Client: The target is a tail assembly chaperone from Eubacteriales: MMELTIKGQVYQFNFGMGFLREINKQTNMPVDGLPGVKKDVGFRYALMNLVNGDPDALVNILDVANKGQDPRVTRNILDDYIDDEDTDIDELTDTVMGFLENANATKKATNEIVETLEKEKQKMEAEEARKRELMA

The starting nanobody is: QVQLVESGGGLVQAGGSLRLSCGASGTISSRSYRGWYRQASGKQRELVASIGRLGKTKYADSVKGRFTISRDNAKNTVYLQMNSLKPEDTAVYYCKAIQYEPDERYEYWGQGTQVTVSS

Consultant: Every structure and effect on binding here is a model's prediction, plausible but unmeasured.

Client: Numbering sequentially along each chain, what does Tyr33Arg/Gly52Leu/Tyr100Gln do to the binder?

Consultant: It is predicted to be neutral, so the starting design remains our template. Binder Arg33 gains a salt bridge to target Glu91, and Leu52 rests against target Asp90 and Asp94. Gln100 keeps most of the tyrosine's partners but loses target Thr95. Gains and losses may cancel.

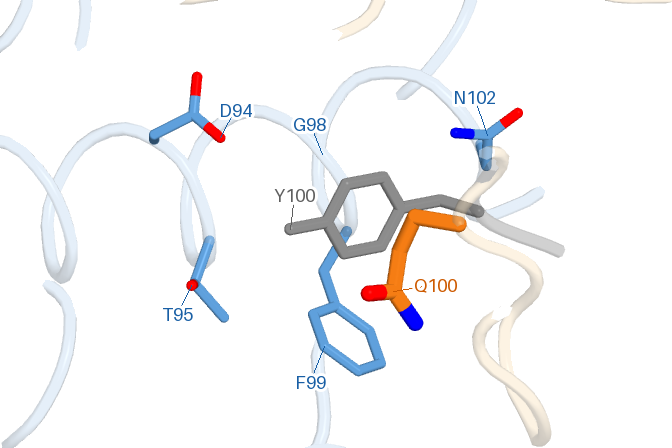
Tyr100Gln, with the old side chain gray, the new one orange, and target Asp94, Thr95, Gly98, Phe99 and Asn102 blue. Throughout, dashed lines are the polar contacts of just the one model drawn; some don't hold up in repeat predictions, and the text doesn't count them.

Client: What about Arg31Asn?

Consultant: This variant is far less likely to bind, by the model. In the template, Arg31 in CDR1 pairs with target Glu101 and lies against target Val114. With asparagine, the model cannot place the binder reliably, which suggests that arginine's charge, reach or both matter.

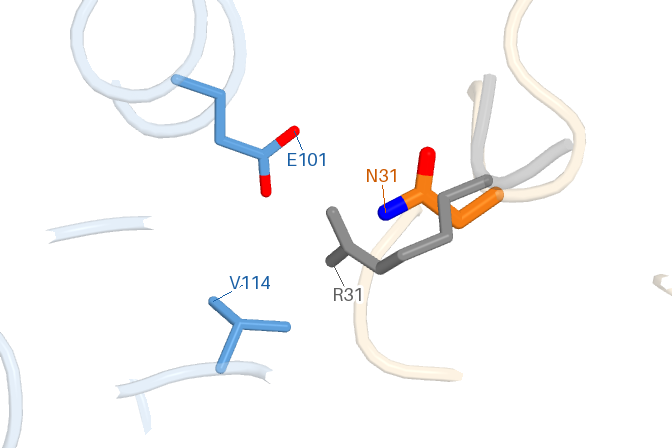
Arg31Asn beside target Glu101 and Val114.

Client: And Arg53Asp/Lys58Thr/Asp103Thr?

Consultant: It is predicted to be strongly deleterious, and no convincing complex emerges. Binder Arg53 and Lys58 normally pair with target Glu101 and Asp88, while Asp103 makes a backbone hydrogen bond with target Met1. Aspartate at 53 could repel the acidic surface, although the three swaps cannot be separated.

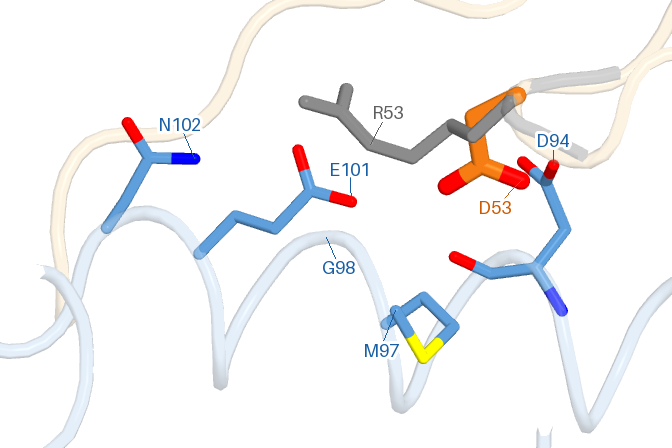
Arg53Asp laid onto the template's pose, near target Asp94, Met97 and Glu101.

Client: How does Gly52Glu/Arg53Lys/Tyr100Leu fare?

Consultant: It is predicted to weaken binding greatly, leaving the docking uncertain. Binder position 53 stays positive, but Glu52 adds an acid near target Asp94, and Leu100 replaces a ring that lies across target Thr95, Gly98, Phe99 and Asn102. Any of the swaps could contribute.

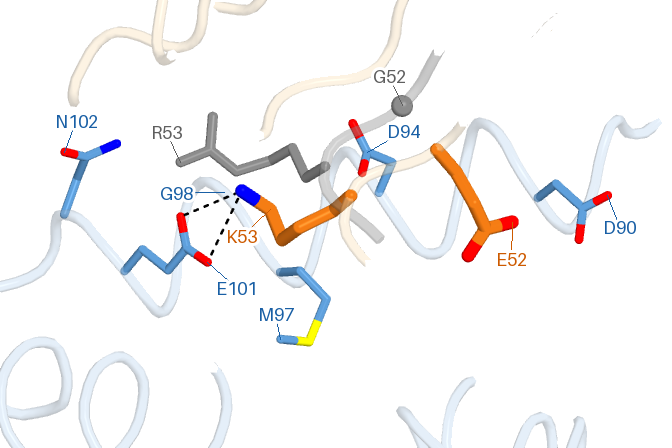
Gly52Glu/Arg53Lys with target Asp90, Asp94, Met97 and Glu101.

Client: What happens with Lys56Gly/Glu101Lys?

Consultant: The prediction is that this pair is very harmful, with no dependable binding arrangement. Glycine cannot make the salt bridge from binder Lys56 to target Asp90, a plausible cause. The binder's own Glu101 only grazes target Phe99 and Asn102, but reversing its charge may matter too.

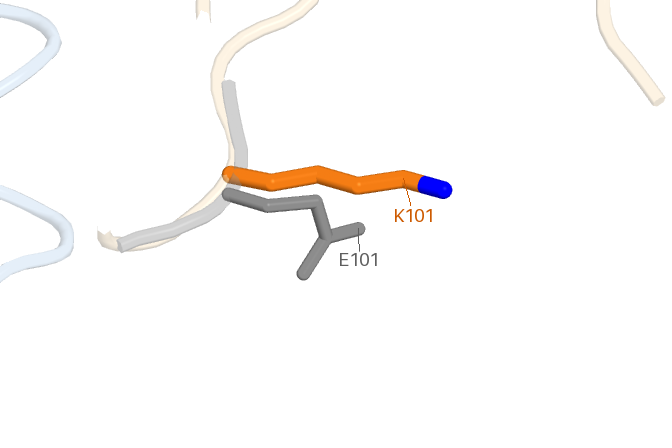
The binder's Glu101Lys, with no target residue near enough to draw.

Client: And Glu101Thr alone?

Consultant: This swap is predicted to be beneficial, and the variant becomes the template. Threonine brushes target Phe99 and Asn102 just as glutamate does, so the contacts don't explain the gain. Shedding a negative charge near an acidic target might help.

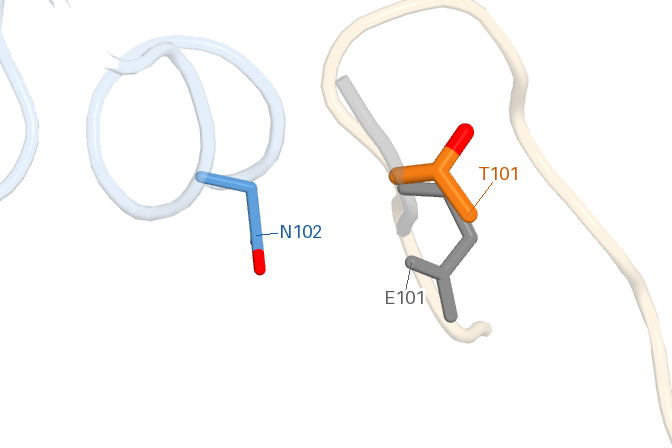
The binder's Glu101Thr near target Asn102.

Client: What does Gly55His/Gln99Asn do?

Consultant: It is predicted to strengthen binding, and both swaps carry forward. Binder His55 reaches target Lys121, where glycine has no lasting contact, while binder position 99 has no steady partner either way. Elsewhere, binder Arg53 gains a salt bridge to target Asp94, and Arg31 loses its bridge to target Glu101. The benefit could come from the histidine or this wider rearrangement.

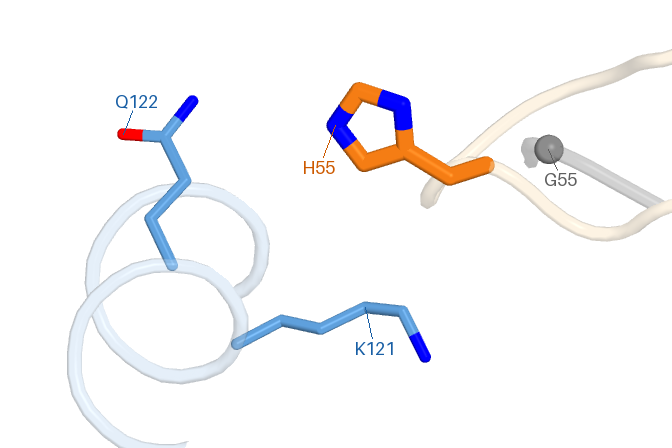
Gly55His beside target Lys121 and Gln122.

Client: How about Ser30Gly/Ser32Asn/Tyr33Lys?

Consultant: By the model, this variant is more likely to bind, and it becomes the template. Binder Lys33 gives up the tyrosine's backbone hydrogen bond to target Asp94, but stays against that residue and adds a salt bridge to target Glu91. Gly30 has no stable contact, and Asn32 only skims target Glu101. Lysine suits this acidic patch, though no swap is isolated, and binder Lys58 and Lys96 lose salt bridges.

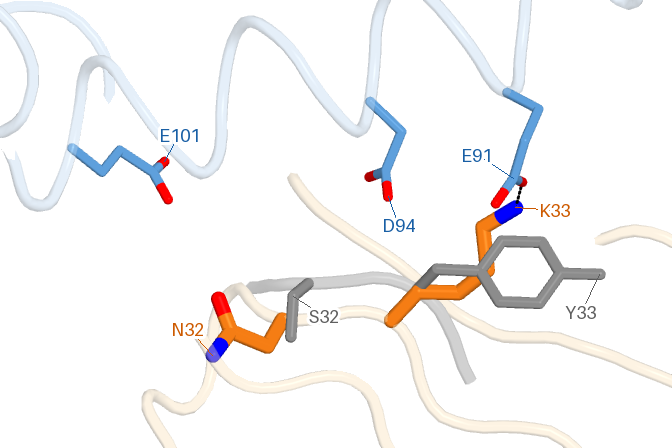
Ser32Asn/Tyr33Lys with target Glu91, Asp94 and Glu101.

Client: What about Arg53Lys by itself?

Consultant: It is predicted to weaken binding, so arginine stays. Binder Arg53 bridges both Asp94 and Glu101 of the target while lying against Met97 between them. Lysine keeps the Met97 and Glu101 contacts but loses Asp94. Arginine's broad, branched tip probably spans two acids better than lysine's single amino group.

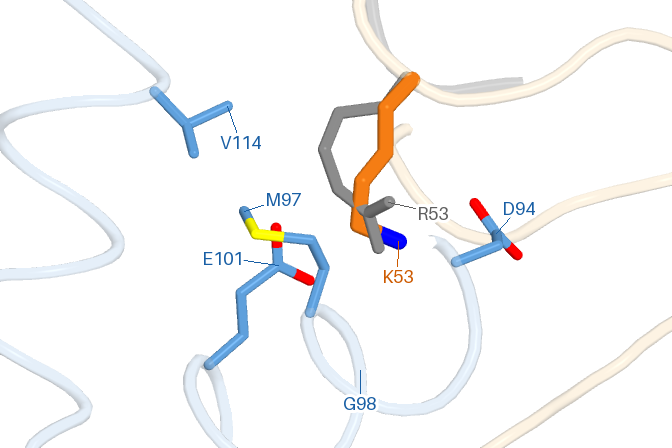
Arg53Lys among target Asp94, Met97 and Glu101.

Client: And Leu54Trp/Asp103Thr/Arg105Lys?

Consultant: These swaps are predicted to be harmless but no help, so the template stands. Binder Trp54 keeps target Glu118 and trades Leu117 for Val51 and Lys121. Thr103 retains the hydrogen bond with target Met1, understandably, since it joins two backbones. Lys105 still meets target Thr95 and Phe99 but loses the bridge to Glu91. New salt bridges from binder Arg31 and Lys58 may compensate.

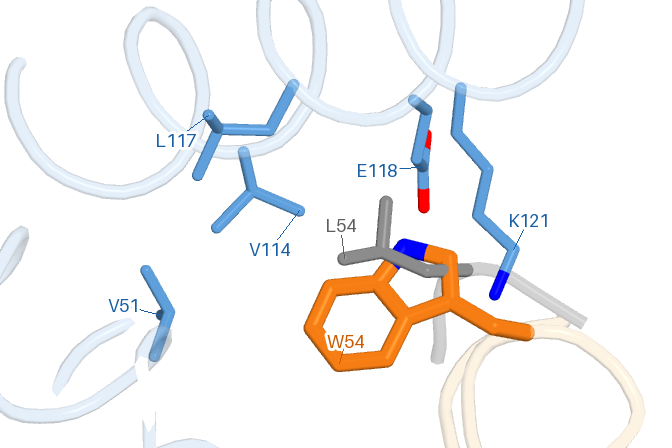
Leu54Trp with target Val51, Leu117, Glu118 and Lys121.

Client: What comes of Lys56Pro/Arg105Trp?

Consultant: Binding becomes much less likely, by the model, which settles on no trustworthy complex. The swaps remove the charges that pair with target Asp90 and Glu91. Proline may also distort CDR2, and tryptophan may crowd target Thr95 and Phe99, so lost charge is only one explanation.

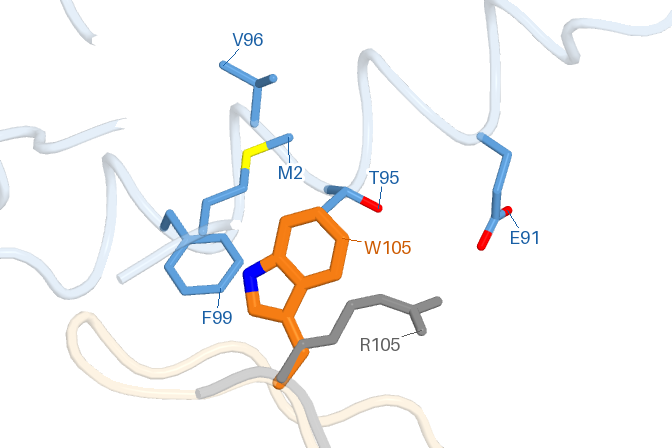
Arg105Trp laid onto the template's pose, near target Glu91, Thr95 and Phe99.

Client: What about Ile98Val?

Consultant: The predicted effect is neutral, and the template keeps isoleucine. Neither side chain makes a lasting contact with the target, so trimming a methyl group presumably changes little at the interface.

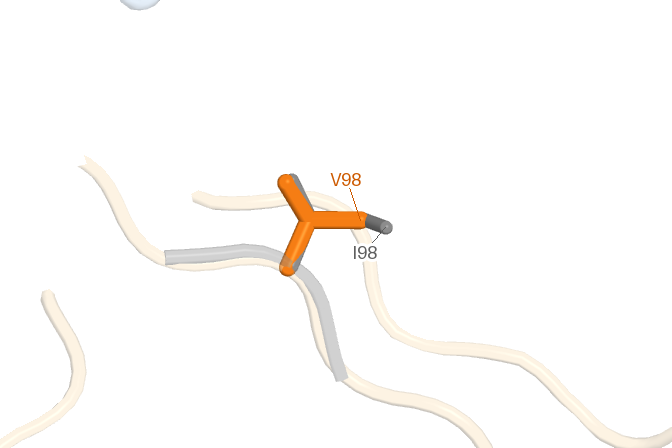
Ile98Val, with no target residue close enough to show.

Client: How does Asn32Ser/Arg53Ile/Glu104Gly do?

Consultant: It is predicted to be very deleterious. Binder Ile53 fits against target Met97, Glu101 and Val114 but cannot form arginine's salt bridges, and a new bridge from binder Lys33 to target Asp94 doesn't rescue the variant. Binder positions 32 and 104 hardly meet the target, making 53 the leading suspect, though the others could affect loop shape.

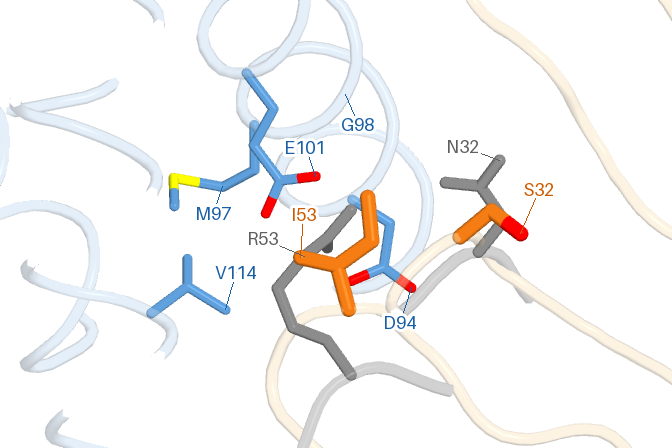
Asn32Ser/Arg53Ile with target Asp94, Met97, Glu101 and Val114.

Client: And Asn32Ser/His55Gly/Glu104Ser?

Consultant: This combination is predicted to weaken binding sharply. The replaced residues only graze target Glu101, Lys121 and Phe99, respectively, so their own contacts explain little. However, binder Arg53 loses its bridge to target Asp94, and Arg31 switches from target Glu118 to Glu101. The swaps may act indirectly, by shifting how the loops present these arginines.

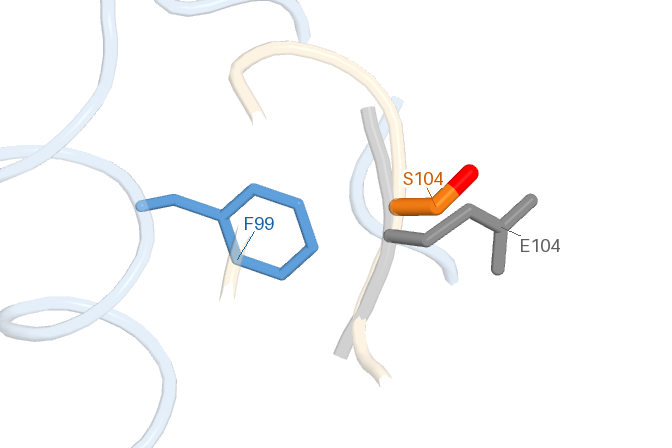
Glu104Ser near target Phe99.

Client: What does Gly30Ser/His55Gly/Arg105Glu give?

Consultant: A variant far less likely to bind, by the model. Binder Glu105 still touches target Phe99 but loses the salt bridge to Glu91 and the hydrogen bond to Thr95, and its charge may repel Glu91. Ser30 and Gly55 have no steady partners. Binder Arg53 again loses its bridge to target Asp94 as His55 goes, hinting that histidine supports that pairing, so charge reversal may not be the whole cause.

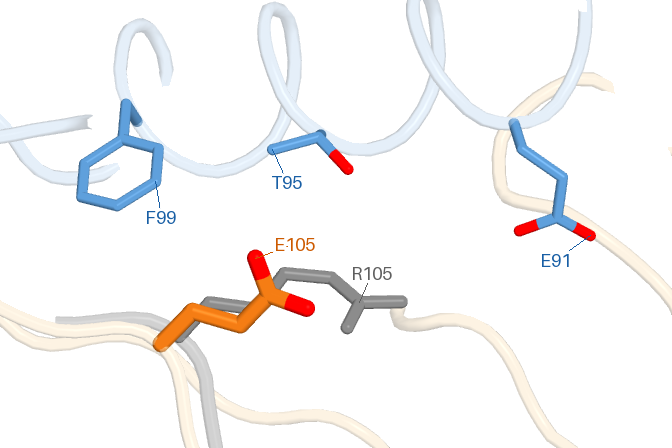
Arg105Glu beside target Glu91, Thr95 and Phe99.

Client: What about Arg53Thr?

Consultant: It is predicted to be very harmful. Binder Thr53 touches only target Val114, giving up Met97 and the salt bridges to Asp94 and Glu101. Binder Lys33 picks up target Asp94, evidently without making up the loss. Threonine seems to lack both the length and the charge this site favors.

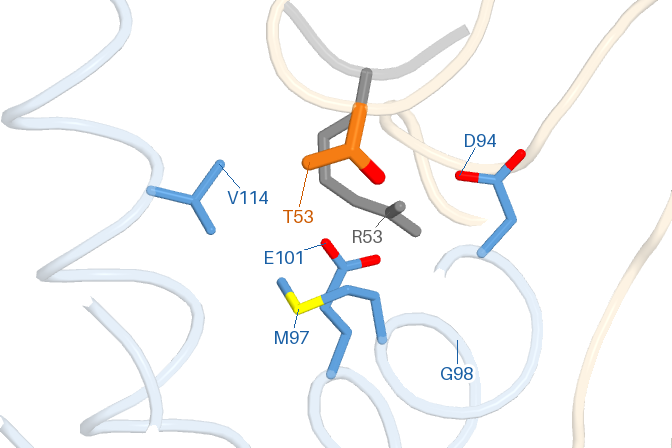
Arg53Thr with target Asp94, Met97, Glu101 and Val114.

Client: Which design comes out best overall?

Consultant: The one carrying Ser30Gly/Ser32Asn/Tyr33Lys/Gly55His/Gln99Asn/Glu101Thr. By the model, it is far more likely to bind than the starting nanobody, with moderate confidence in its interface. Its sequence is: QVQLVESGGGLVQAGGSLRLSCGASGTISGRNKRGWYRQASGKQRELVASIGRLHKTKYADSVKGRFTISRDNAKNTVYLQMNSLKPEDTAVYYCKAINYTPDERYEYWGQGTQVTVSS

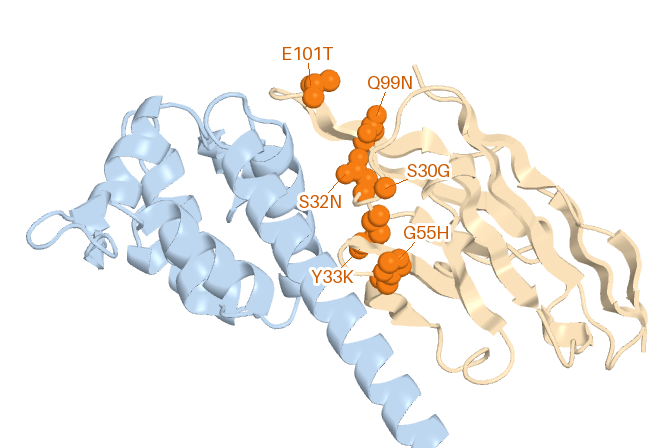
The whole final complex, with the target pale blue, the binder pale orange, and side chains that differ from the start as orange spheres.

Client: So what does this target want from a binder?

Consultant: The predictions favor long, positive side chains facing its acidic helices. The clearest case is binder Arg53, spanning target Asp94 and Glu101, where even lysine falls short. Binder Arg31, which ends up against target Asn111, Val114 and Glu118, also has support from a single swap. Binder Lys33 and Arg105 pair with target Glu91, and Lys56 with target Asp90, although their evidence comes from combined swaps.

Around those charges, the modelled interface uses bulky side chains for packing: binder Leu54 against target Leu117 and Glu118, and binder Tyr100 along the target helix from Thr95 to Asn102. Tryptophan at 54 and glutamine at 100 appear tolerated in combinations, as does threonine at 103, which holds target Met1 through its backbone. The predictions also prefer threonine to glutamate at binder position 101.

They argue against shortening the arginines at 31 and 53, or replacing the binder's positive residues at 56 and 105 with neutral or acidic ones. They also suggest care with lightly contacting binder residues such as Asn32, His55 and Glu104, which may help hold the charged side chains in position.